# Reading antibody swaps against an Rrf2 family regulator

The target is an Rrf2 family transcriptional regulator from Synergistota.

Target sequence: MAKVAGFSEATYIGLHAMVLIAQKNGERISIRDMAEAMCVSEAHLAKVVMRLAHTGLISTTRGPGGGAVLAKKPKEISFLDIVEAIEGPLENSNCVFGKSKCSHNECIFGDFLVKMTKEAKEWLRSKTLDGFLKKT

Starting antibody Fv, numbered sequentially along each chain: VH: EVQLVESGGGLIQPGGSLRLSCAASGLDIDDYGMSWVRQAPGKGLEWVSVLYSAGDTYYAGSVKGRFTISRDNSKNTLYLQMNSLRAEDTAVYYCARLLPTTVFYVWGQGTTVTVSS VL: DIQMTQSPSSLSASVGDRVTITCRASQSTDFGLNWYQQKPGKAPKLLIYATDRLNSGVPSRFSGSGSGTDFTLTISSLQPEDFATYYCQQSDSDNRFTFGPGTKVDIK

A model of the two together, with the target as the first chain:
Amino acid sequence: MAKVAGFSEATYIGLHAMVLIAQKNGERISIRDMAEAMCVSEAHLAKVVMRLAHTGLISTTRGPGGGAVLAKKPKEISFLDIVEAIEGPLENSNCVFGKSKCSHNECIFGDFLVKMTKEAKEWLRSKTLDGFLKKT
Amino acid sequence: EVQLVESGGGLIQPGGSLRLSCAASGLDIDDYGMSWVRQAPGKGLEWVSVLYSAGDTYYAGSVKGRFTISRDNSKNTLYLQMNSLRAEDTAVYYCARLLPTTVFYVWGQGTTVTVSS
Amino acid sequence: DIQMTQSPSSLSASVGDRVTITCRASQSTDFGLNWYQQKPGKAPKLLIYATDRLNSGVPSRFSGSGSGTDFTLTISSLQPEDFATYYCQQSDSDNRFTFGPGTKVDIK
């Protein structure tokens, strides 16, 4: 099924993982427990968790009693931060195909992709983990 | 196109004050963590301060209590107020946008501060 | 506070050479390591973030690797525009940012 936003599955896994970690309110949650709650493989989730850790959003501890916690305050972490940790920077103008794959000298979408990207960034910025904790 | 342009550098005597500005275009500074990084002549890079999107601020120990990072979202401008300046504060000061909270992704061209008598 | 060292502090190399620069952190952290290039009179520019992720527009001859306290930047075939100073950088959970002292790559 096609998705409107076009983000990778890793990005959706990352967003859900960050919400779960934030809901523990400072208590560690294991990769196994997150994978079970999210119905995803431990291997897939571990790769996403590593990327979130490497970009400074979470901290992890190995071994029994280990797991993930936030590395920043929930109010300091927006959904935009999480998406950009996984996807890299969201540019205000994106060409889906790149110039070498397009049959035209100009983008057939005009400024549509620029507007979509801007609106997506604004929405993602407006959502913080702190806000989600209060709504559940 | 994203640009960060620093200004406000100059020559100042020890104990003096300066305010640096960083005007942003192509991004909204309140969407991102913003930071100051400095480089003394012939030396390496040194982190100075960060202001995160939610408003939290952090400082290097060498400047804490003397420098204040702030922003004016209506002007899309980041500031560094530098008080009680010392000779060791002499450097080029760079403004940078973070990705997401730990990586200095976009840099300005810098503004030079010289502290000497 | 994390202390960073880089090795070597400087090197001379010829166009086409393979160049390896190492960075060592005083503490092990989950946080990845970032690499920046700086040419004289210019601002630094991000090359690699999160240890091994190449920034957009950076040539594929640059690569990063490592874990724990030991990290490596590799230039597989040095080009004339690669003569610069290279800095590693890491952060911690206390919102501190530390740069390595730099490695200067000069023409031989």
């Amino acid at each position: 099924m096609a998705k409107v936003a076009g983000f990778s599955e890793a990005t959706y896994i990352g967003l859900h993982a960050m919400v779960l970690i934030a809901q523990k309110n400072g208590e560690r949650i294991s990769i196994r427990d997150m994978a079970e709650a999210m119905c995803v493989s431990e291997a897939h989730l571990a790769k996403v968790v590593m990327r979130l850790a490497h970009t400074g959003l979470i901290s992890t501890t190995r071994g029994p009693g280990g797991g993930a916690v936030l590395a920043k305050k929930p109010k300091e972490i927006s959904f935009l931060d999480i998406v950009e940790a996984i996807e890299g920077p969201l540019e205000n103008s994106n060409c889906v195909f790149g110039k070498s794959k397009c049959s035209h000298n100009e983008c057939i979408f005009g400024d549509f992709l620029v507007k979509m990207t801007k609106e997506a960034k604004e929405w993602l910025r407006s959502k913080t983990l702190d806000g989600f904790l209060k709504k559940t | 196109e994203v640009q960060l342009v620093e200004s406000g550098g100059g020559l100042i005597q020890p104990g003096g004050s300066l305010r640096l500005s960083c005007a942003a275009s192509g991004l909204d500074i309140d969407d991102y963590g913003m930071s100051w990084v400095r480089q003394a002549p012939g030396k390496g890079l040194e982190w100075v301060s960060v202001l995160y999107s939610a408003g939290d601020t952090y400082y290097a120990g060498s400047v804490k209590g003397r420098f204040t990072i702030s922003r004016d979202n209506s002007k899309n401008t980041l500031y560094l107020q530098m008080n009680s300046l010392r000779a060791e504060d002499t450097a080029v000061y760079y403004c940078a946008r973070l990705l997401p909270t730990t990586v200095f992704y976009v840099w300005g061209q810098g503004t030079t501060v010289t502290v000497s008598s | 506070d994390i202390q960073m060292t880089q090795s070597p502090s400087s090197l001379s190399a010829s166009v086409g050479d393979r160049v390896t620069i190492t960075c060592r952190a005083s503490q092990s952290t989950d946080f990845g390591l970032n690499w920046y290039q700086q040419k004289p009179g210019k601002a630094p520019k991000l090359l690699i973030y999160a240890t091994d992720r190449l920034n957009s527009g950076v040539p594929s001859r640059f690569s990063g690797s490592g874990s724990g306290t030991d990290f490596t930047l590799t230039i597989s075939s040095l080009q004339p525009e690669d003569f610069a100073t290279y800095y590693c950088q890491q952060s911690d959970s206390d919102n501190r940012f530390t740069f390595g002292p730099g490695t200067k790559v000069d023409i031989k």

All structures and binding outcomes here are computed predictions, not measurements.

## VH Leu99Phe

Is VH Leu99Phe enhancing, neutral or detrimental for affinity?

Prediction: Enhancing. In CDR-H3, leucine rests against target Glu84 and Pro89. Phenylalanine keeps both and reaches Gly88, suggesting that a broad ring suits this patch. Although VL Arg53 loses a hydrogen bond to target Ala85's backbone, this variant becomes the current lead.

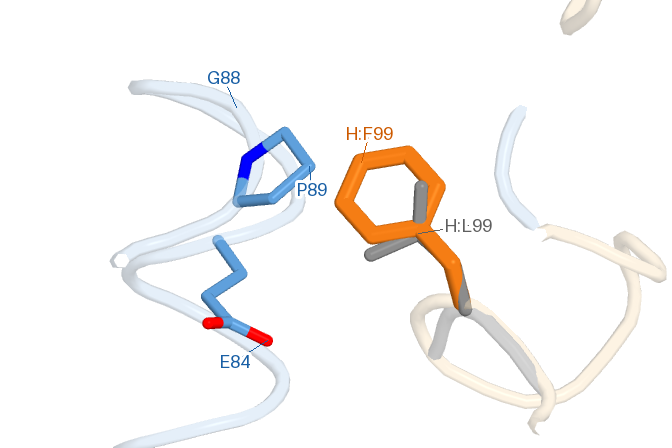
VH Leu99Phe beside target Glu84, Gly88 and Pro89, with the old side chain gray, the new orange and target residues blue. These views use one predicted model apiece and draw its polar contacts as dashes; the text follows the consensus of the predictions, so the two can differ.

## VL Gly32Leu

How does VL Gly32Leu alter recognition of the target?

Prediction: Recognition worsens sharply. This CDR-L1 glycine hydrogen-bonds with target His54, backbone to backbone. With leucine, no reliable binding arrangement emerges, probably because so close an approach leaves little room.

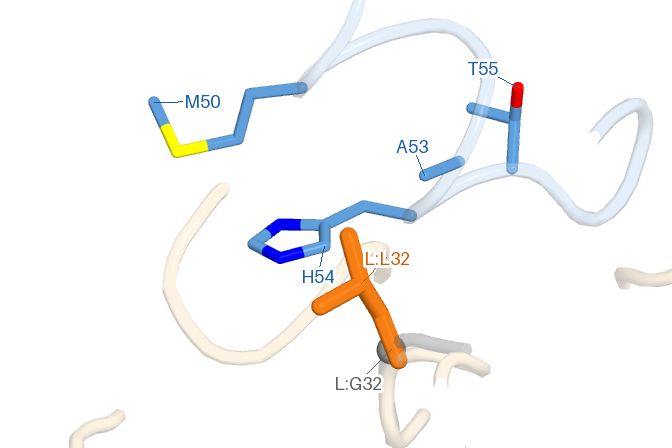
VL Gly32Leu overlaid on the earlier pose, near target Ala53, His54 and Thr55.

## VH Thr102Trp/VL Ala50Leu

VH Thr102Trp/VL Ala50Leu: good idea or bad idea for binding?

Prediction: Bad idea; binding drops steeply. VH Thr102 hydrogen-bonds to target Thr55's backbone, while VL Ala50 sits against target His54. The enlarged pair has no convincing fit. Crowding is plausible, but neither swap can be blamed individually.

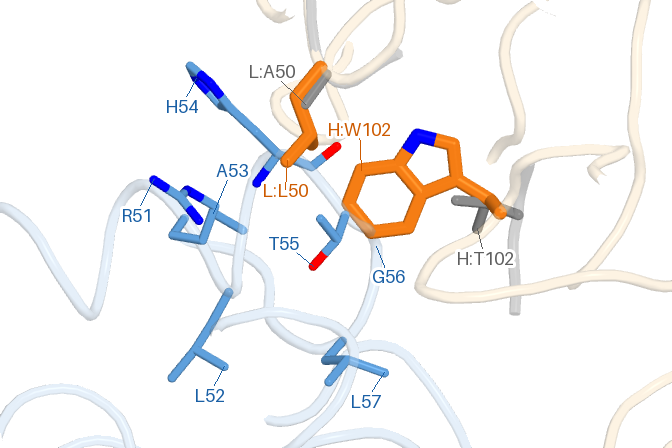
VH Thr102Trp/VL Ala50Leu overlaid on the earlier pose, along target Arg51 through Leu57.

## VH Gly26Ser

For binding, is VH Gly26Ser an upgrade or a downgrade?

Prediction: Neither; a sideways move. Neither residue makes a consistent target contact from this CDR-H1 position, and the current lead stays.

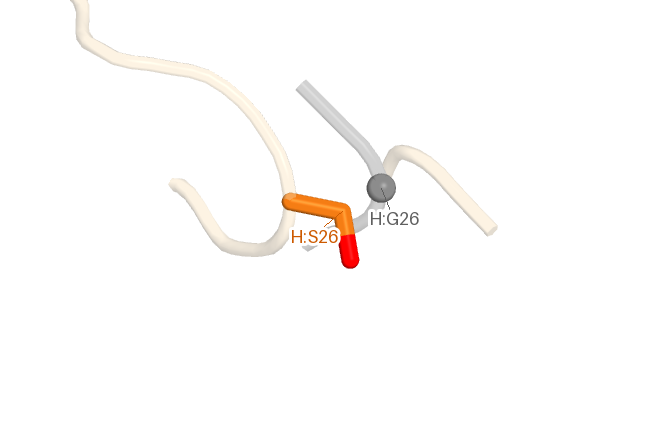
VH Gly26Ser, with no target residue close enough to draw.

## VH Tyr105Ser

Is VH Tyr105Ser likely to make the binder stickier?

Prediction: No, likely far less sticky. The CDR-H3 tyrosine lies against target Pro89, a favorable pairing of rings. Serine presumably cannot replace that surface, and the complex becomes uncertain.

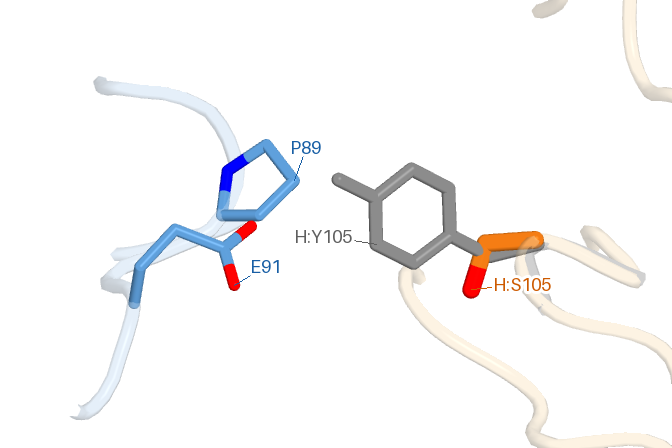
VH Tyr105Ser overlaid on the earlier pose, near target Pro89 and Glu91.

## VH Tyr105Arg

VH Tyr105Arg: keep or toss, binding-wise?

Prediction: Toss; binding worsens greatly. Arginine is long and could complement nearby target Glu91, yet it too leaves the placement unresolved. Both replacements suggest that the ring against target Pro89 matters.

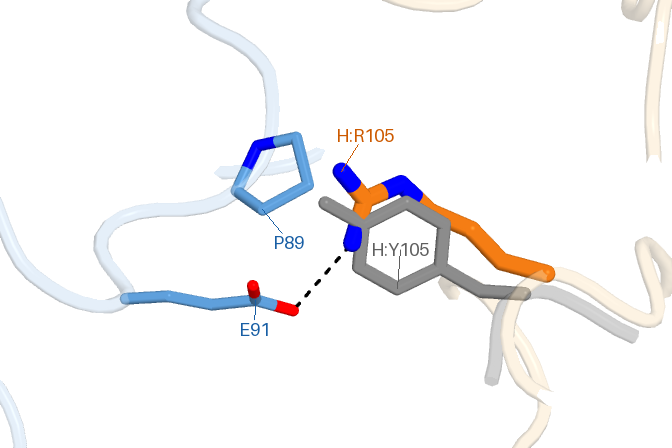
VH Tyr105Arg near target Pro89 and Glu91.

## VH Tyr52Glu/Phe99Leu

Is VH Tyr52Glu/Phe99Leu enhancing, neutral or detrimental?

Prediction: Strongly detrimental. The pair removes a CDR-H2 tyrosine that hydrogen-bonds to target Lys72 and undoes the phenylalanine gain. No dependable complex results. Leucine was tolerated at the start, which casts suspicion on glutamate, though that swap is untested alone.

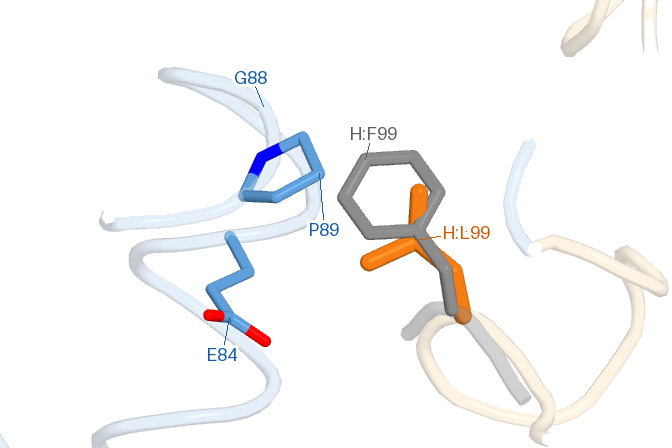
The VH Phe99Leu swap beside target Glu84, Gly88 and Pro89.

## VL Asp30Ser

How does VL Asp30Ser alter recognition?

Prediction: Recognition improves greatly. The CDR-L1 aspartate hydrogen-bonds to both backbone and side chain of target Thr60. Serine keeps the backbone bond and nestles against that residue. A small neutral group may cost less to strip of water than a carboxylate, though the contacts alone do not explain so large a gain. This becomes the current lead.

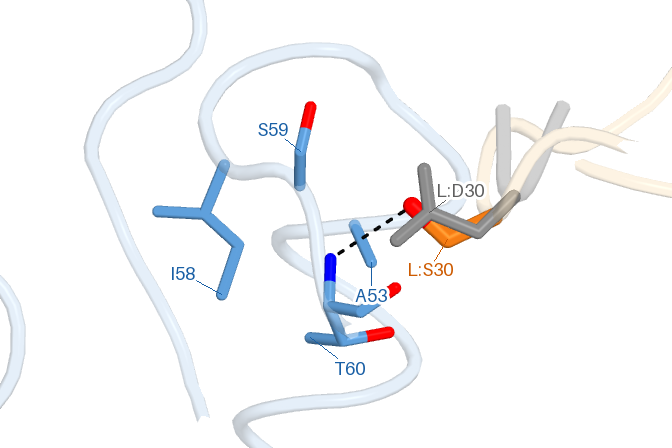
VL Asp30Ser near target Ala53, Ile58, Ser59 and Thr60.

## VH Asp56Tyr/VL Tyr49His

Is VH Asp56Tyr/VL Tyr49His a good or bad idea for binding?

Prediction: Bad idea; binding falls heavily. VH Asp56, in CDR-H2, forms salt bridges with target Lys73 and Lys75 despite neighboring Glu76. Framework VL Tyr49 only grazes target Gly88. The variant finds no settled position; losing the salt bridges is the likelier cause, but the swaps come together.

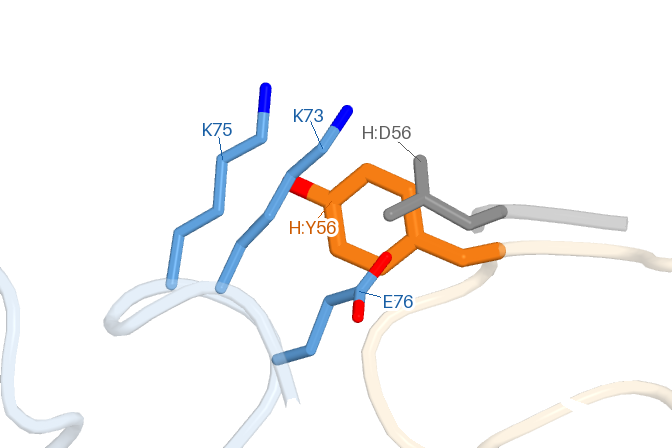
The VH Asp56Tyr swap near target Lys73, Lys75 and Glu76.

## VH Ala54Gly

Is VH Ala54Gly a binding upgrade or downgrade?

Prediction: Neither. Both residues merely brush target Lys75 from CDR-H2, so the methyl group seems dispensable. The current lead stays.

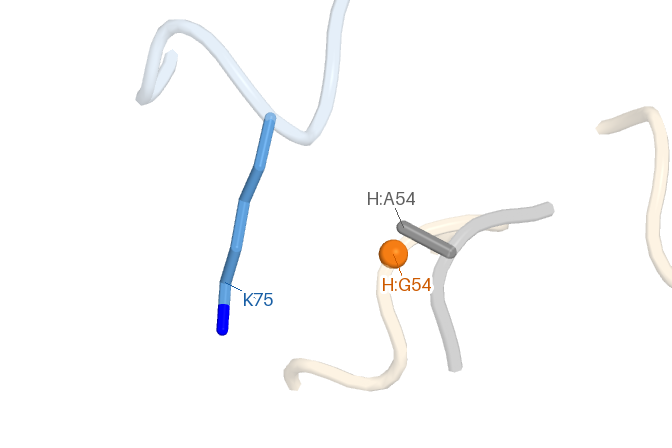
VH Ala54Gly beside target Lys75.

## VH Phe99His/VL Ser93Ala

Is VH Phe99His/VL Ser93Ala likely to be stickier?

Prediction: No, likely much less sticky. VH Phe99 covers target Glu84, Gly88 and Pro89, whereas VL Ser93, in CDR-L3, only skims target Ser59 and Ala71. The complex becomes unreliable. Histidine's smaller, more polar ring may be responsible, but its effect is not isolated.

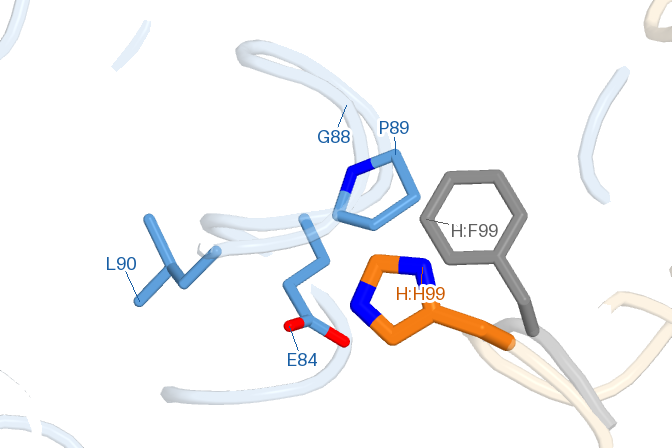
The VH Phe99His swap overlaid on the earlier pose, near target Glu84, Gly88, Pro89 and Leu90.

## VH Phe99Ile

Keep or toss VH Phe99Ile for binding?

Prediction: Toss; binding worsens substantially. Isoleucine retains target Pro89 but loses Glu84 and Gly88. Since leucine also trails phenylalanine, shape and reach appear to matter beyond hydrophobicity.

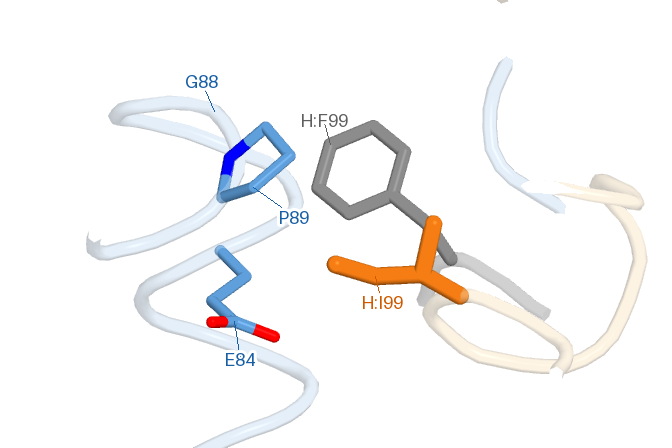
VH Phe99Ile near target Glu84, Gly88 and Pro89.

## VH Asp56Arg

Is VH Asp56Arg enhancing, neutral or detrimental?

Prediction: Strongly detrimental. Reversing the charge removes the partner of target Lys73 and Lys75, and no trustworthy fit remains. With the earlier tyrosine variant, this suggests that the lysines outweigh target Glu76 here.

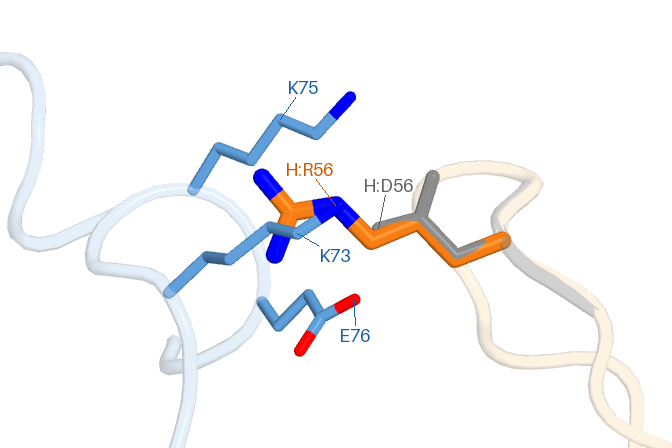
VH Asp56Arg overlaid on the earlier pose, near target Lys73, Lys75 and Glu76.

## VH Pro100Ala/VL Arg53Thr

How does VH Pro100Ala/VL Arg53Thr alter recognition?

Prediction: Recognition improves. In CDR-H3, proline touches target Thr55, Asp81 and Ala85; alanine keeps only Ala85, while VH Thr101 picks up Asp81 and VH Thr102 settles against Thr55. In CDR-L2, threonine replaces a like-charge encounter with target Arg51 with a hydrogen bond, still packing against it.

There are costs: VH Arg97 loses its salt bridge to target Glu84, and VH Phe99 leaves target Gly88. Relieved repulsion and loop repacking could both contribute, so the credit stays with the pair, which becomes the current lead.

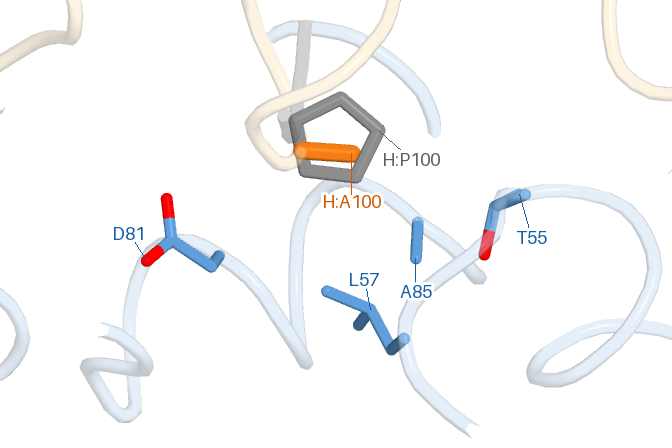
The VH Pro100Ala swap near target Thr55, Leu57, Asp81 and Ala85.

## VL Phe31Tyr

VL Phe31Tyr: good idea or bad idea?

Prediction: Neither, really; binding holds steady. Both CDR-L1 rings lie against target Gly56, Ser59 and Ala71, and the hydroxyl adds no evident contact. Phenylalanine stays.

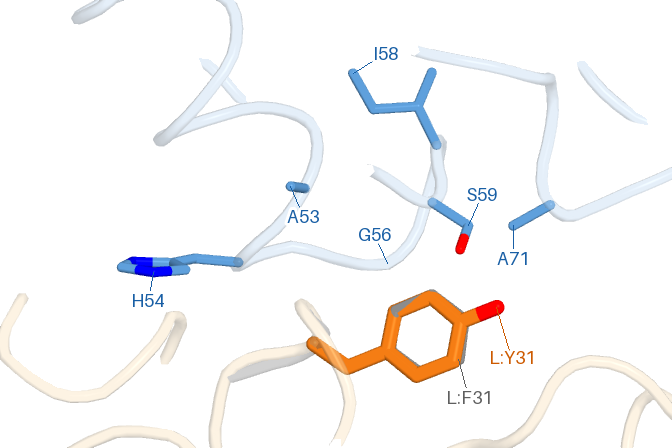
VL Phe31Tyr near target His54, Gly56, Ser59 and Ala71.

## VL Asn95Asp

Is VL Asn95Asp an upgrade or a downgrade for binding?

Prediction: Neither; a sideways move. The CDR-L3 hydrogen bond to target Lys72 becomes a salt bridge, but the new charge also approaches target Glu76, so the effects may cancel. Elsewhere, VH Tyr52 gains contact with target Glu76 and VH Thr101 loses target Leu57. Asparagine stays.

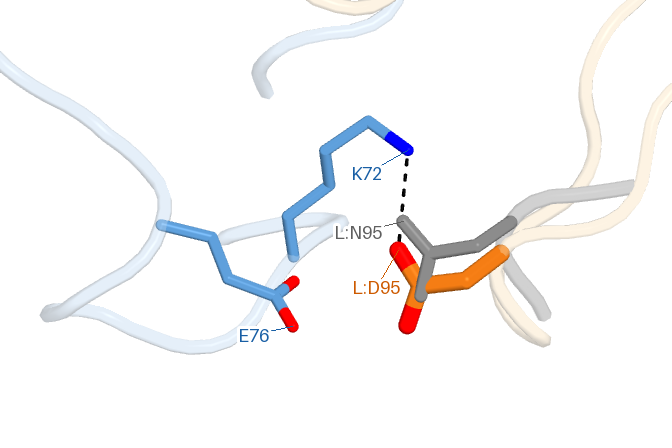
VL Asn95Asp near target Lys72 and Glu76.

## VH Ala100Glu

Is VH Ala100Glu likely to make the binder stickier?

Prediction: No, likely far less sticky. Alanine fits against target Ala85, whereas glutamate yields no credible complex. It probably brings too much bulk and negative charge near target Asp81 and Glu84, where compact, neutral proline and alanine both fit.

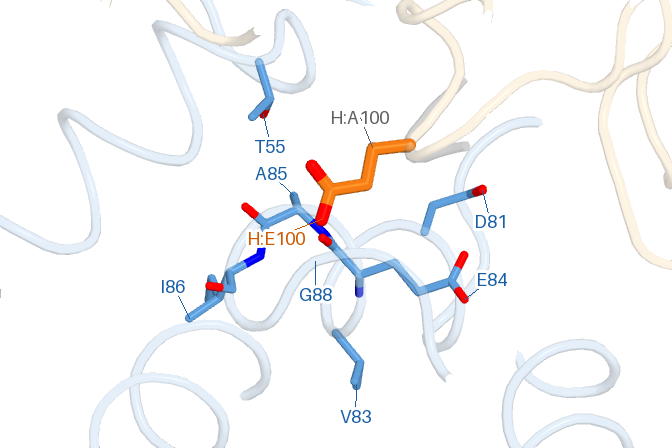
VH Ala100Glu overlaid on the earlier pose, near target Thr55, Asp81, Glu84 and Ala85.

## The resulting design

The best design carries VH Leu99Phe/Pro100Ala and VL Asp30Ser/Arg53Thr. Its interface is modelled with confidence, and its predicted binding is far better than the starting antibody's.

Final sequences: VH: EVQLVESGGGLIQPGGSLRLSCAASGLDIDDYGMSWVRQAPGKGLEWVSVLYSAGDTYYAGSVKGRFTISRDNSKNTLYLQMNSLRAEDTAVYYCARLFATTVFYVWGQGTTVTVSS VL: DIQMTQSPSSLSASVGDRVTITCRASQSTSFGLNWYQQKPGKAPKLLIYATDTLNSGVPSRFSGSGSGTDFTLTISSLQPEDFATYYCQQSDSDNRFTFGPGTKVDIK

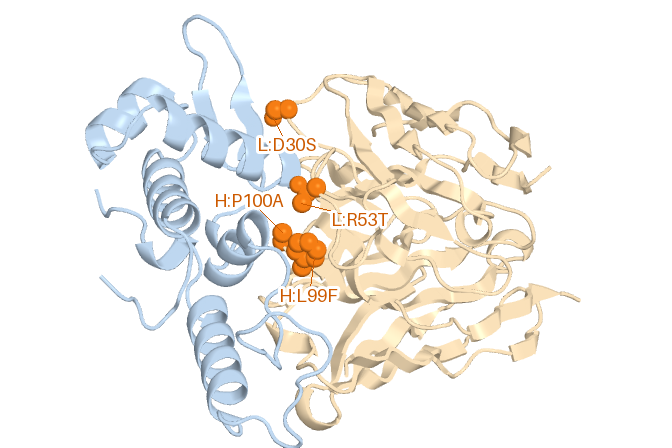
The final complex, with the target pale blue, the binder pale orange and side chains that differ from the start as orange spheres.

## What this target wants from a binder

The predictions favor aromatic rings against target Pro89, with phenylalanine at VH 99 and tyrosine at VH 105. Either ring serves at VL 31. They favor aspartate at VH 56 facing target Lys75, and small, neutral serine at VL 30 against target Thr60.

Around target His54 and Thr55, they favor staying compact, with VL Gly32, VL Ala50 and VH Thr102. Alanine at VH 100 and threonine at VL 53, opposite target Arg51, are favored as a pair.

They disfavor bulk at VL 32, a branched aliphatic replacement for VH Phe99, arginine at VH 56 and glutamate at VH 100. An added salt bridge, as at VL 95, may bring no predicted gain when a like charge sits alongside.